Engineer: A phenylalanine in a loop near the target's N-terminus sits among several side chains of the starting nanobody. The target is a DUF3144 domain-containing protein from Oceanospirillaceae, possibly a single domain of it, and both chains are numbered sequentially, without an antibody scheme.

Target sequence: MSTDENLFDEAFVEATNRLIEIANEMGAKYGDHKMGVAFIYAAARYNAYIAAGSVTDADELAGKRDKAVEYFTDRFRQLYDGNLQDYIANFDEYMGAAAEEEATAETAH

Starting nanobody: QVQLVESGGGLVQPGGSLRLSCAASGFVSNIFIMSWVRQAPGEGFEWVSSIVGRSLVYDGDSAKGRFTTSRDDAKNTLYLQMSNLQPEDTGVYYCATYTGVGQLLSRPSWGQGTQVTVSS

How does the site look?

Analyst: That residue is the target's Phe8, and the site extends from its loop across neighbouring helices. These structures and binding effects are model predictions, so experiments might disagree. Each design is compared with the reference, the best design so far.

Engineer: What does S29T in CDR1 do?

Analyst: Predicted affinity is essentially unchanged, so the starting design remains the reference. The binder's Ser29 hydrogen-bonds to the target's Asn90 through both backbone and side chain. Threonine keeps a hydroxyl but only grazes Ala89 and Asn90, which suggests those bonds contribute little.

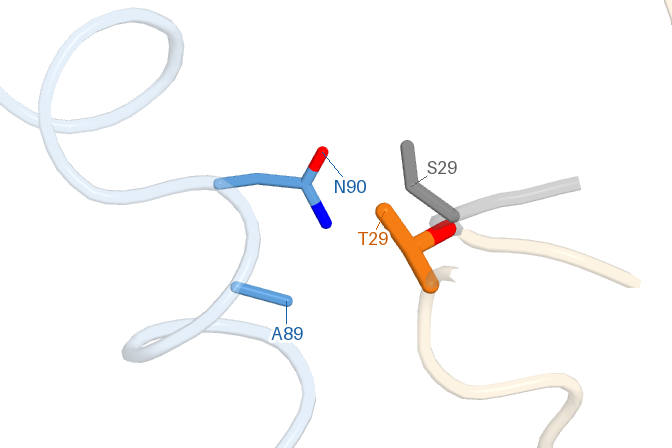
S29T beside the target's Ala89 and Asn90, with the old side chain gray, the new one orange and target residues blue. Throughout, dashed lines are the polar contacts of just the one model drawn; the discussion ignores those that don't recur across predictions.

Engineer: And G102P with L105G, both in CDR3?

Analyst: This is a poorer predicted binder, and it is dropped. The binder's Leu105 lies against the target's Phe12, Val13 and Thr16, with a backbone hydrogen bond to Asn17, while Gly102 only skims the target. The variant cannot be placed reliably. Glycine removes a hydrophobic side chain and proline restricts the loop, so either could be responsible.

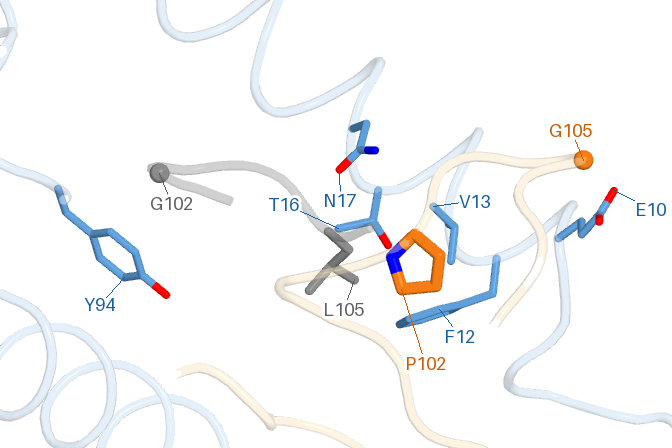
L105G and G102P laid onto the earlier design's pose, near the target's Phe12, Val13, Thr16, Asn17 and Tyr94.

Engineer: What about Y98F, also in CDR3?

Analyst: The predicted effect is neutral, and the reference stands. The binder's Tyr98 rests on the target's Phe8 and Val13 and hydrogen-bonds to the Phe8 backbone. Phenylalanine loses that bond but keeps the packing and adds Asp9, so the hydroxyl appears dispensable.

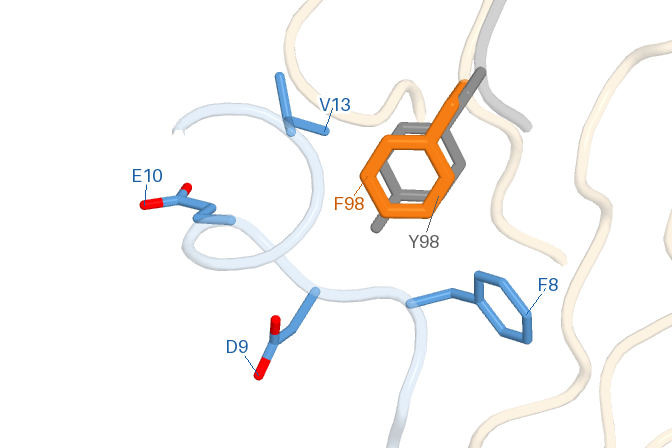
Y98F with the target's Phe8, Asp9, Glu10 and Val13.

Engineer: Suppose V52L in CDR2 comes with G100E in CDR3.

Analyst: Predicted affinity stays about level, and neither is kept. Leucine covers the same target residues as valine, Phe8 and Leu79, and the binder's Phe32 gains contact with Leu79. Glu100 loses glycine's backbone hydrogen bond to the target's Tyr94 and brings a negative charge near its Asp86. A gain and a loss may cancel, or both may be minor.

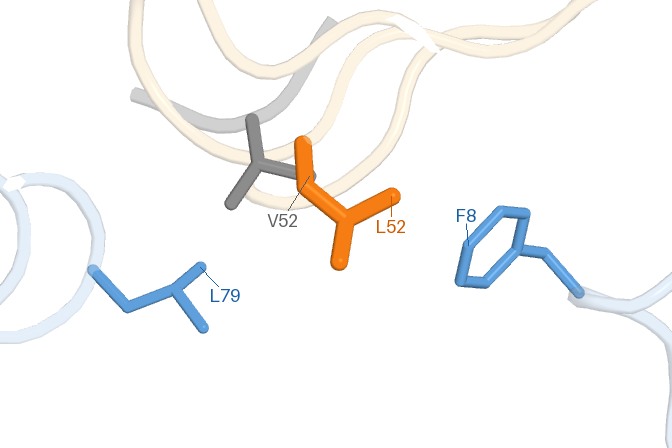
V52L with the target's Phe8 and Leu79.

Engineer: How does S50M in CDR2 fare?

Analyst: The predicted effect is negative, so serine stays. The binder's Ser50 sits against the target's Phe8, and with methionine the model finds no dependable binding arrangement. A greasy side chain might seem to suit an aromatic neighbour, but there may be no room for one this long.

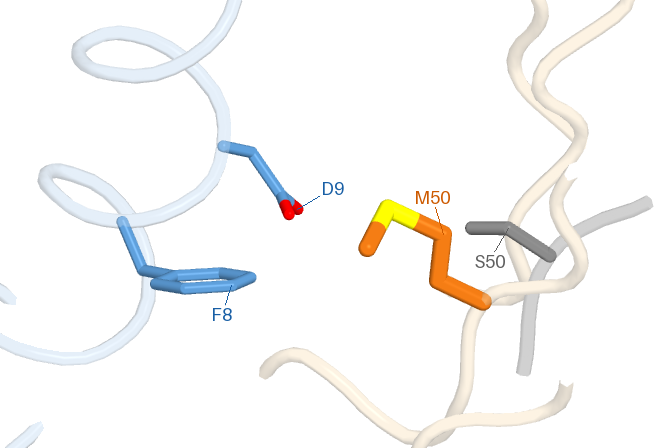
S50M beside the target's Phe8 and Asp9.

Engineer: What happens with N30S in CDR1 and L104Y in CDR3?

Analyst: Predicted affinity is higher, and this becomes the reference. The binder's Leu104 contacts the target's Asn17 and Ile20. Tyrosine retains these, reaches Glu21 and hydrogen-bonds to Asn24, as a ring with a polar tip can on a mixed helix surface. Ser30, like asparagine, just brushes Asp86, Asn90 and Tyr94. The contacts point toward the tyrosine, but the substitutions are not separated.

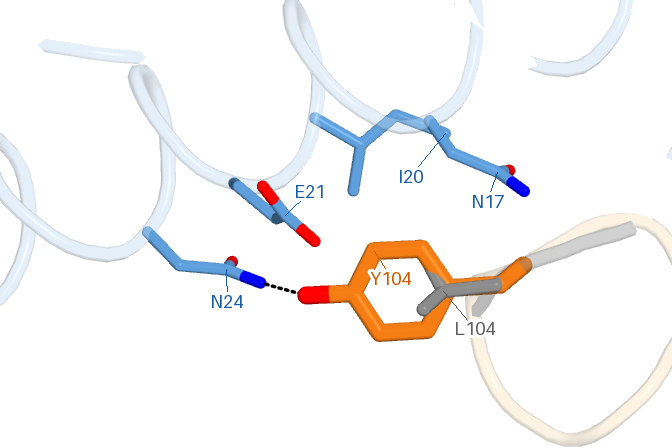
L104Y with the target's Asn17, Ile20, Glu21 and Asn24.

Engineer: And G53A in CDR2?

Analyst: It is neither a better nor a poorer predicted binder, and is set aside. The binder's Gly53 has no lasting contact, whereas alanine's methyl meets the target's Leu79. Elsewhere, the binder's Pro108 loses contact with the target's Glu10, and its Asp61 is no longer near the like-charged Asp4. These shifts bring no clear net gain.

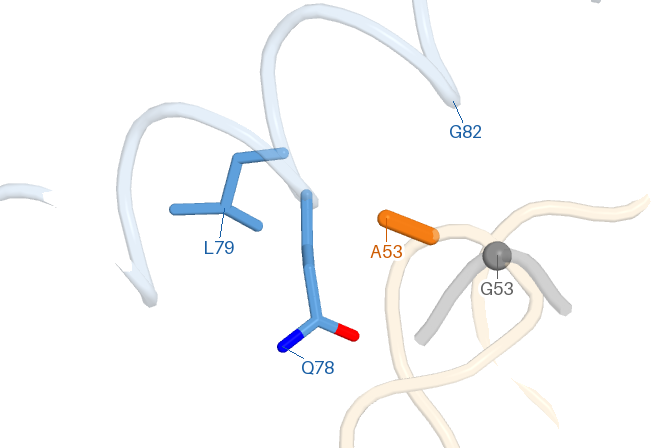
G53A near the target's Gln78, Leu79 and Gly82.

Engineer: Does S30H in CDR1 change anything?

Analyst: Predicted affinity hardly moves, so Ser30 remains. Histidine only glances off the target's Asp86 and Asn90, and loses serine's faint contact with Tyr94. This position seems too peripheral for the larger side chain to matter.

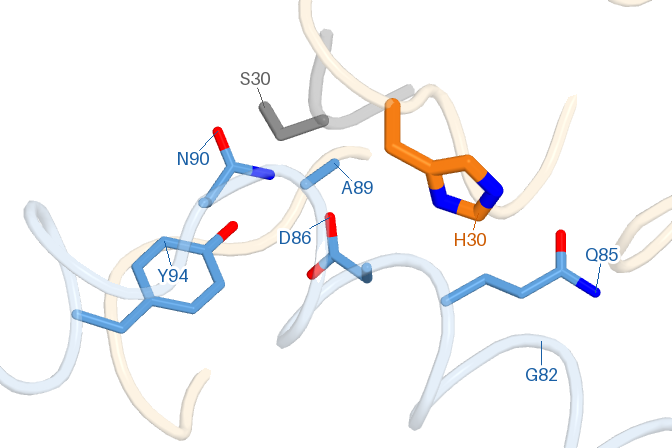
S30H near the target's Gln85, Asp86, Ala89, Asn90 and Tyr94.

Engineer: What about F32M, in the same loop?

Analyst: This design is a better predicted binder and takes over as the reference. The binder's Phe32 lies on the target's Gly82 and Asn83, while methionine lies along Asn83 and Asp86. A flexible, unbranched side chain may follow this polar stretch of helix better than a rigid ring.

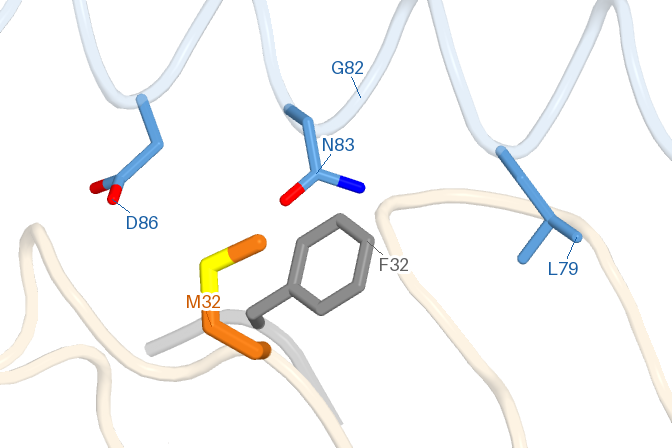
F32M with the target's Leu79, Gly82, Asn83 and Asp86.

Engineer: How about S35G in CDR1 together with G100S in CDR3?

Analyst: Predicted affinity is lower, and both are discarded. The binder's Gly100 is only lightly touching the target's Tyr94 in this reference, and serine adds hydrogen bonds to Asp86 and Tyr94. However, Gly35 gives up serine's slight contact with Phe8. The binder's Arg54 also loses a hydrogen bond to Gln85, and its Asp61 loses a backbone bond to Asp4 along with their charge repulsion. New hydrogen bonds need not improve the whole interface, and neither substitution can be blamed alone.

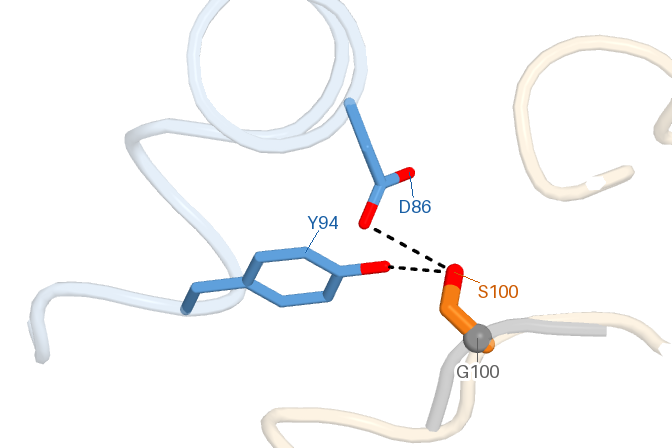
G100S with the target's Asp86 and Tyr94.

Engineer: What does Y58T in CDR2 give?

Analyst: A poorer predicted binder, so tyrosine is retained. The binder's Tyr58 covers the target's Leu7 and Phe8. Threonine exchanges that for a hydrogen bond to Arg75, and an exposed polar contact probably cannot replace the hydrophobic surface buried by a ring.

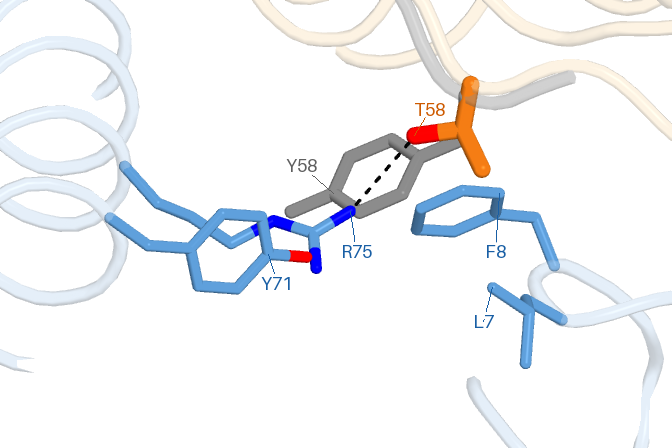
Y58T with the target's Leu7, Phe8, Tyr71 and Arg75.

Engineer: And F27W in CDR1?

Analyst: The predicted effect is negligible, leaving the reference as it is. The binder's Phe27 makes no consistent contact, while the larger tryptophan reaches the target's Glu93. Touching a charged residue at the rim apparently adds little.

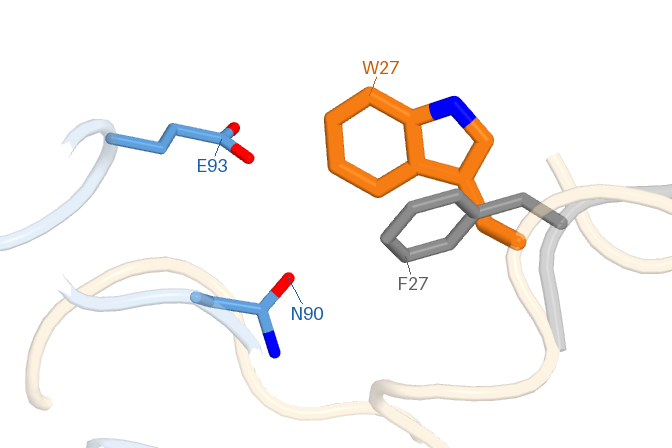
F27W near the target's Asn90 and Glu93.

Engineer: What if M32R in CDR1 is paired with V57E in CDR2?

Analyst: The predicted effect is negative, and the pair is not kept. The binder's Arg32 forms a salt bridge with the target's Asp86 but loses methionine's contact with Asn83. Glu57, like valine, scarcely reaches the target's Arg75. Charged groups are costly to pull from water, which may outweigh the bridge, though either substitution could cause the decline.

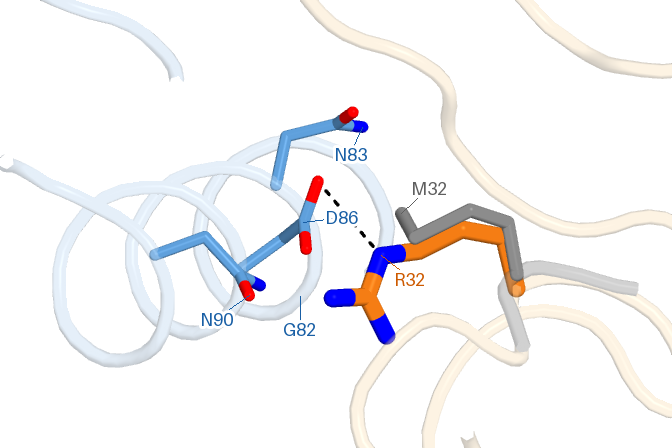
M32R with the target's Gly82, Asn83, Asp86 and Asn90.

Engineer: How does G53A do on the present reference?

Analyst: Predicted affinity is higher, making this the new reference. Where glycine has no stable contact, the binder's Ala53 fits against the target's Leu79 and Gly82. The binder's Arg54 trades its hydrogen bond to Gln85 for a salt bridge with Asp86, its Tyr98 switches from the Phe8 backbone to that of Glu10, and its Ser55 loses a bond to Gln78.

The earlier, neutral G53A design differs only in having Phe32. Since that ring contacts the target's Gly82, methionine may free space for the methyl.

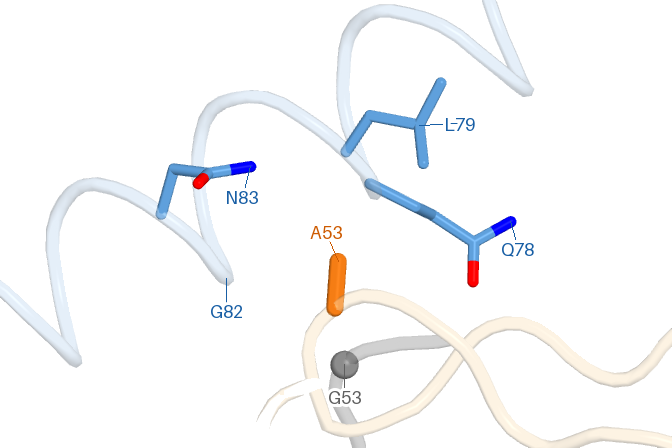
G53A with the target's Gln78, Leu79, Gly82 and Asn83.

Engineer: What about M32F with Y104L, restoring the starting residues there?

Analyst: Predicted affinity is much lower, so the reference holds. The binder's Phe32 loses methionine's contacts with the target's Asn83 and Asp86 and finds no lasting replacement. Leu104 keeps Asn17 and Ile20 but loses Glu21 and the hydrogen bond to Asn24. The binder's Tyr98 and Pro108 also let go of Glu10. This supports Met32 and Tyr104 as a pair, without showing each one's share.

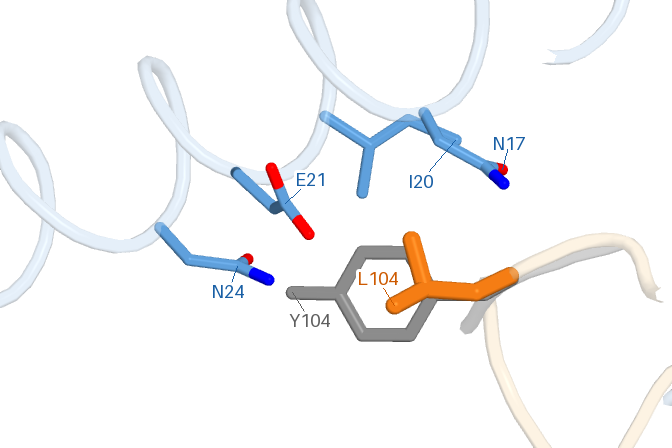
Y104L with the target's Asn17, Ile20, Glu21 and Asn24.

Engineer: And M34W in CDR1 with Y98I in CDR3?

Analyst: The predicted effect is positive, and both enter the reference. The binder's Ile98 keeps the target's Val13 but gives up tyrosine's contact with Asp9 and its bond to the Glu10 backbone. Neither residue at binder position 34 engages the target steadily. The binder's Ser55 regains its bond to Gln78, while its Tyr58 leaves Leu7. The contacts do not clearly explain the gain. Tryptophan might act within the nanobody's fold, but neither substitution is isolated.

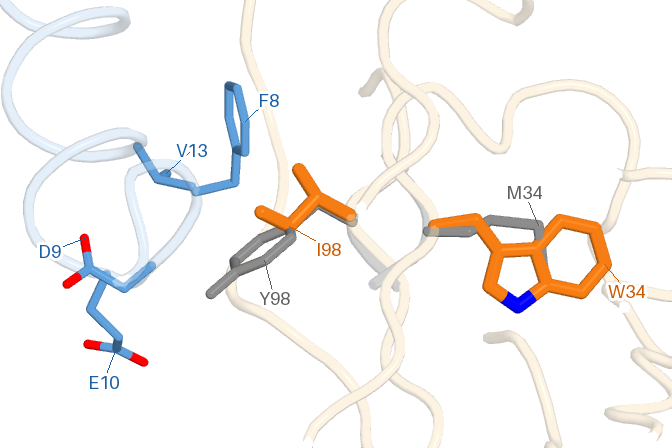
Y98I and M34W, with the target's Phe8, Asp9, Glu10 and Val13.

Engineer: How does Y58W in CDR2 compare?

Analyst: Predicted affinity is about the same, so Tyr58 stays. Tyrosine now contacts the target's Phe8 and Arg75, and tryptophan adds Leu7, but the binder's Ser55 loses its bond to Gln78. Either aromatic ring seems adequate.

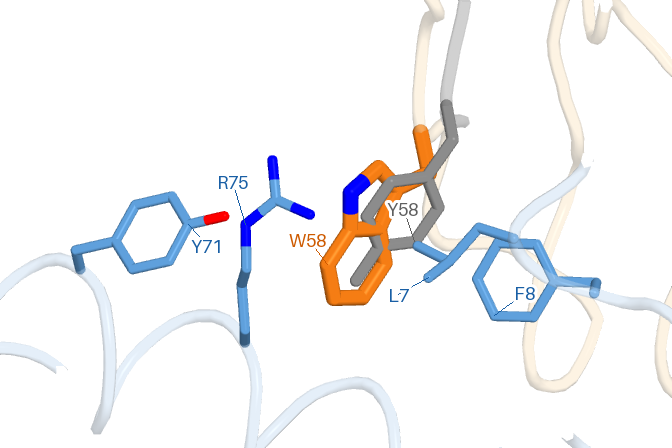
Y58W with the target's Leu7, Phe8, Tyr71 and Arg75.

Engineer: And Y58W combined with V101T in CDR3?

Analyst: Again the predicted effect is neutral, and neither is adopted. The binder's Trp58 adds the target's Leu7 as before, and the bond from Ser55 to Gln78 disappears. Thr101, similar in shape to valine, likewise only skirts the target's Tyr94, so its hydroxyl seems to offer little.

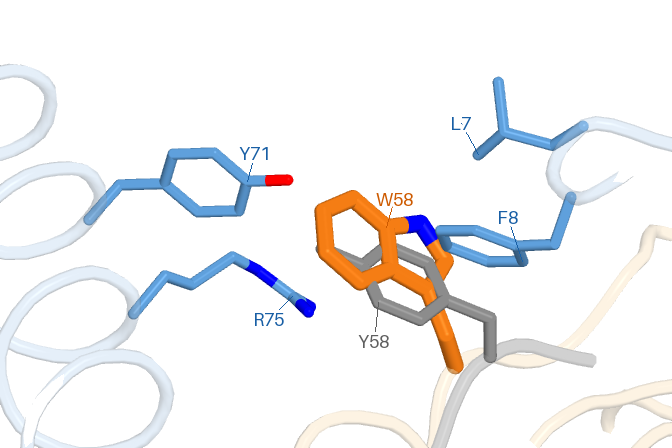
Y58W, from the design that also carries V101T, with the target's Leu7, Phe8, Tyr71 and Arg75.

Engineer: Which design comes out best overall?

Analyst: The one carrying N30S, F32M, M34W, G53A, Y98I and L104Y. Its predicted affinity is far higher than the starting design's, and its interface is modelled with confidence.

Final nanobody: QVQLVESGGGLVQPGGSLRLSCAASGFVSSIMIWSWVRQAPGEGFEWVSSIVARSLVYDGDSAKGRFTTSRDDAKNTLYLQMSNLQPEDTGVYYCATITGVGQYLSRPSWGQGTQVTVSS

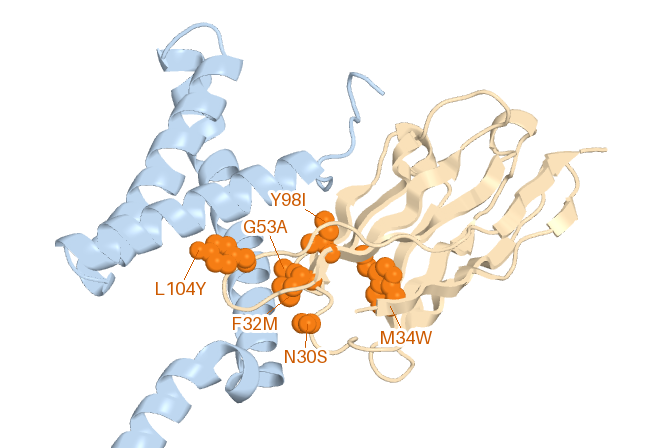
The whole final complex, with the target pale blue, the binder pale orange and side chains that differ from the start as orange spheres.

Engineer: So what does this target want from a binder?

Analyst: The predictions favor enclosing the target's Phe8 with the binder's Ile33, Trp47, Ser50, Val52 and Tyr58, keeping position 50 small and 58 aromatic. Along the target's helix from Phe12 to Asn24, they favor hydrophobic contact from the binder's Ile98 and Leu105, plus a ring with a hydrogen-bonding tip at 104. Support for these CDR3 residues, and for Trp34, comes from paired substitutions.

On the helix from Arg75 to Asp86, they favor flexible Met32 together with a methyl at binder position 53, while Leu56 covers the target's Arg75, Gln78 and Leu79. The binder's Arg54 and Arg107 form salt bridges with Asp86 and Glu10, though neither is varied.

The predictions argue against methionine at 50, trading the ring at 58 for a small polar group, and combining Pro102 with Gly105. The paired designs that put arginine at 32 or serine at 100 also have lower predicted affinity despite their new polar bonds, and extra bulk at binder positions 27 and 30 brings no predicted gain.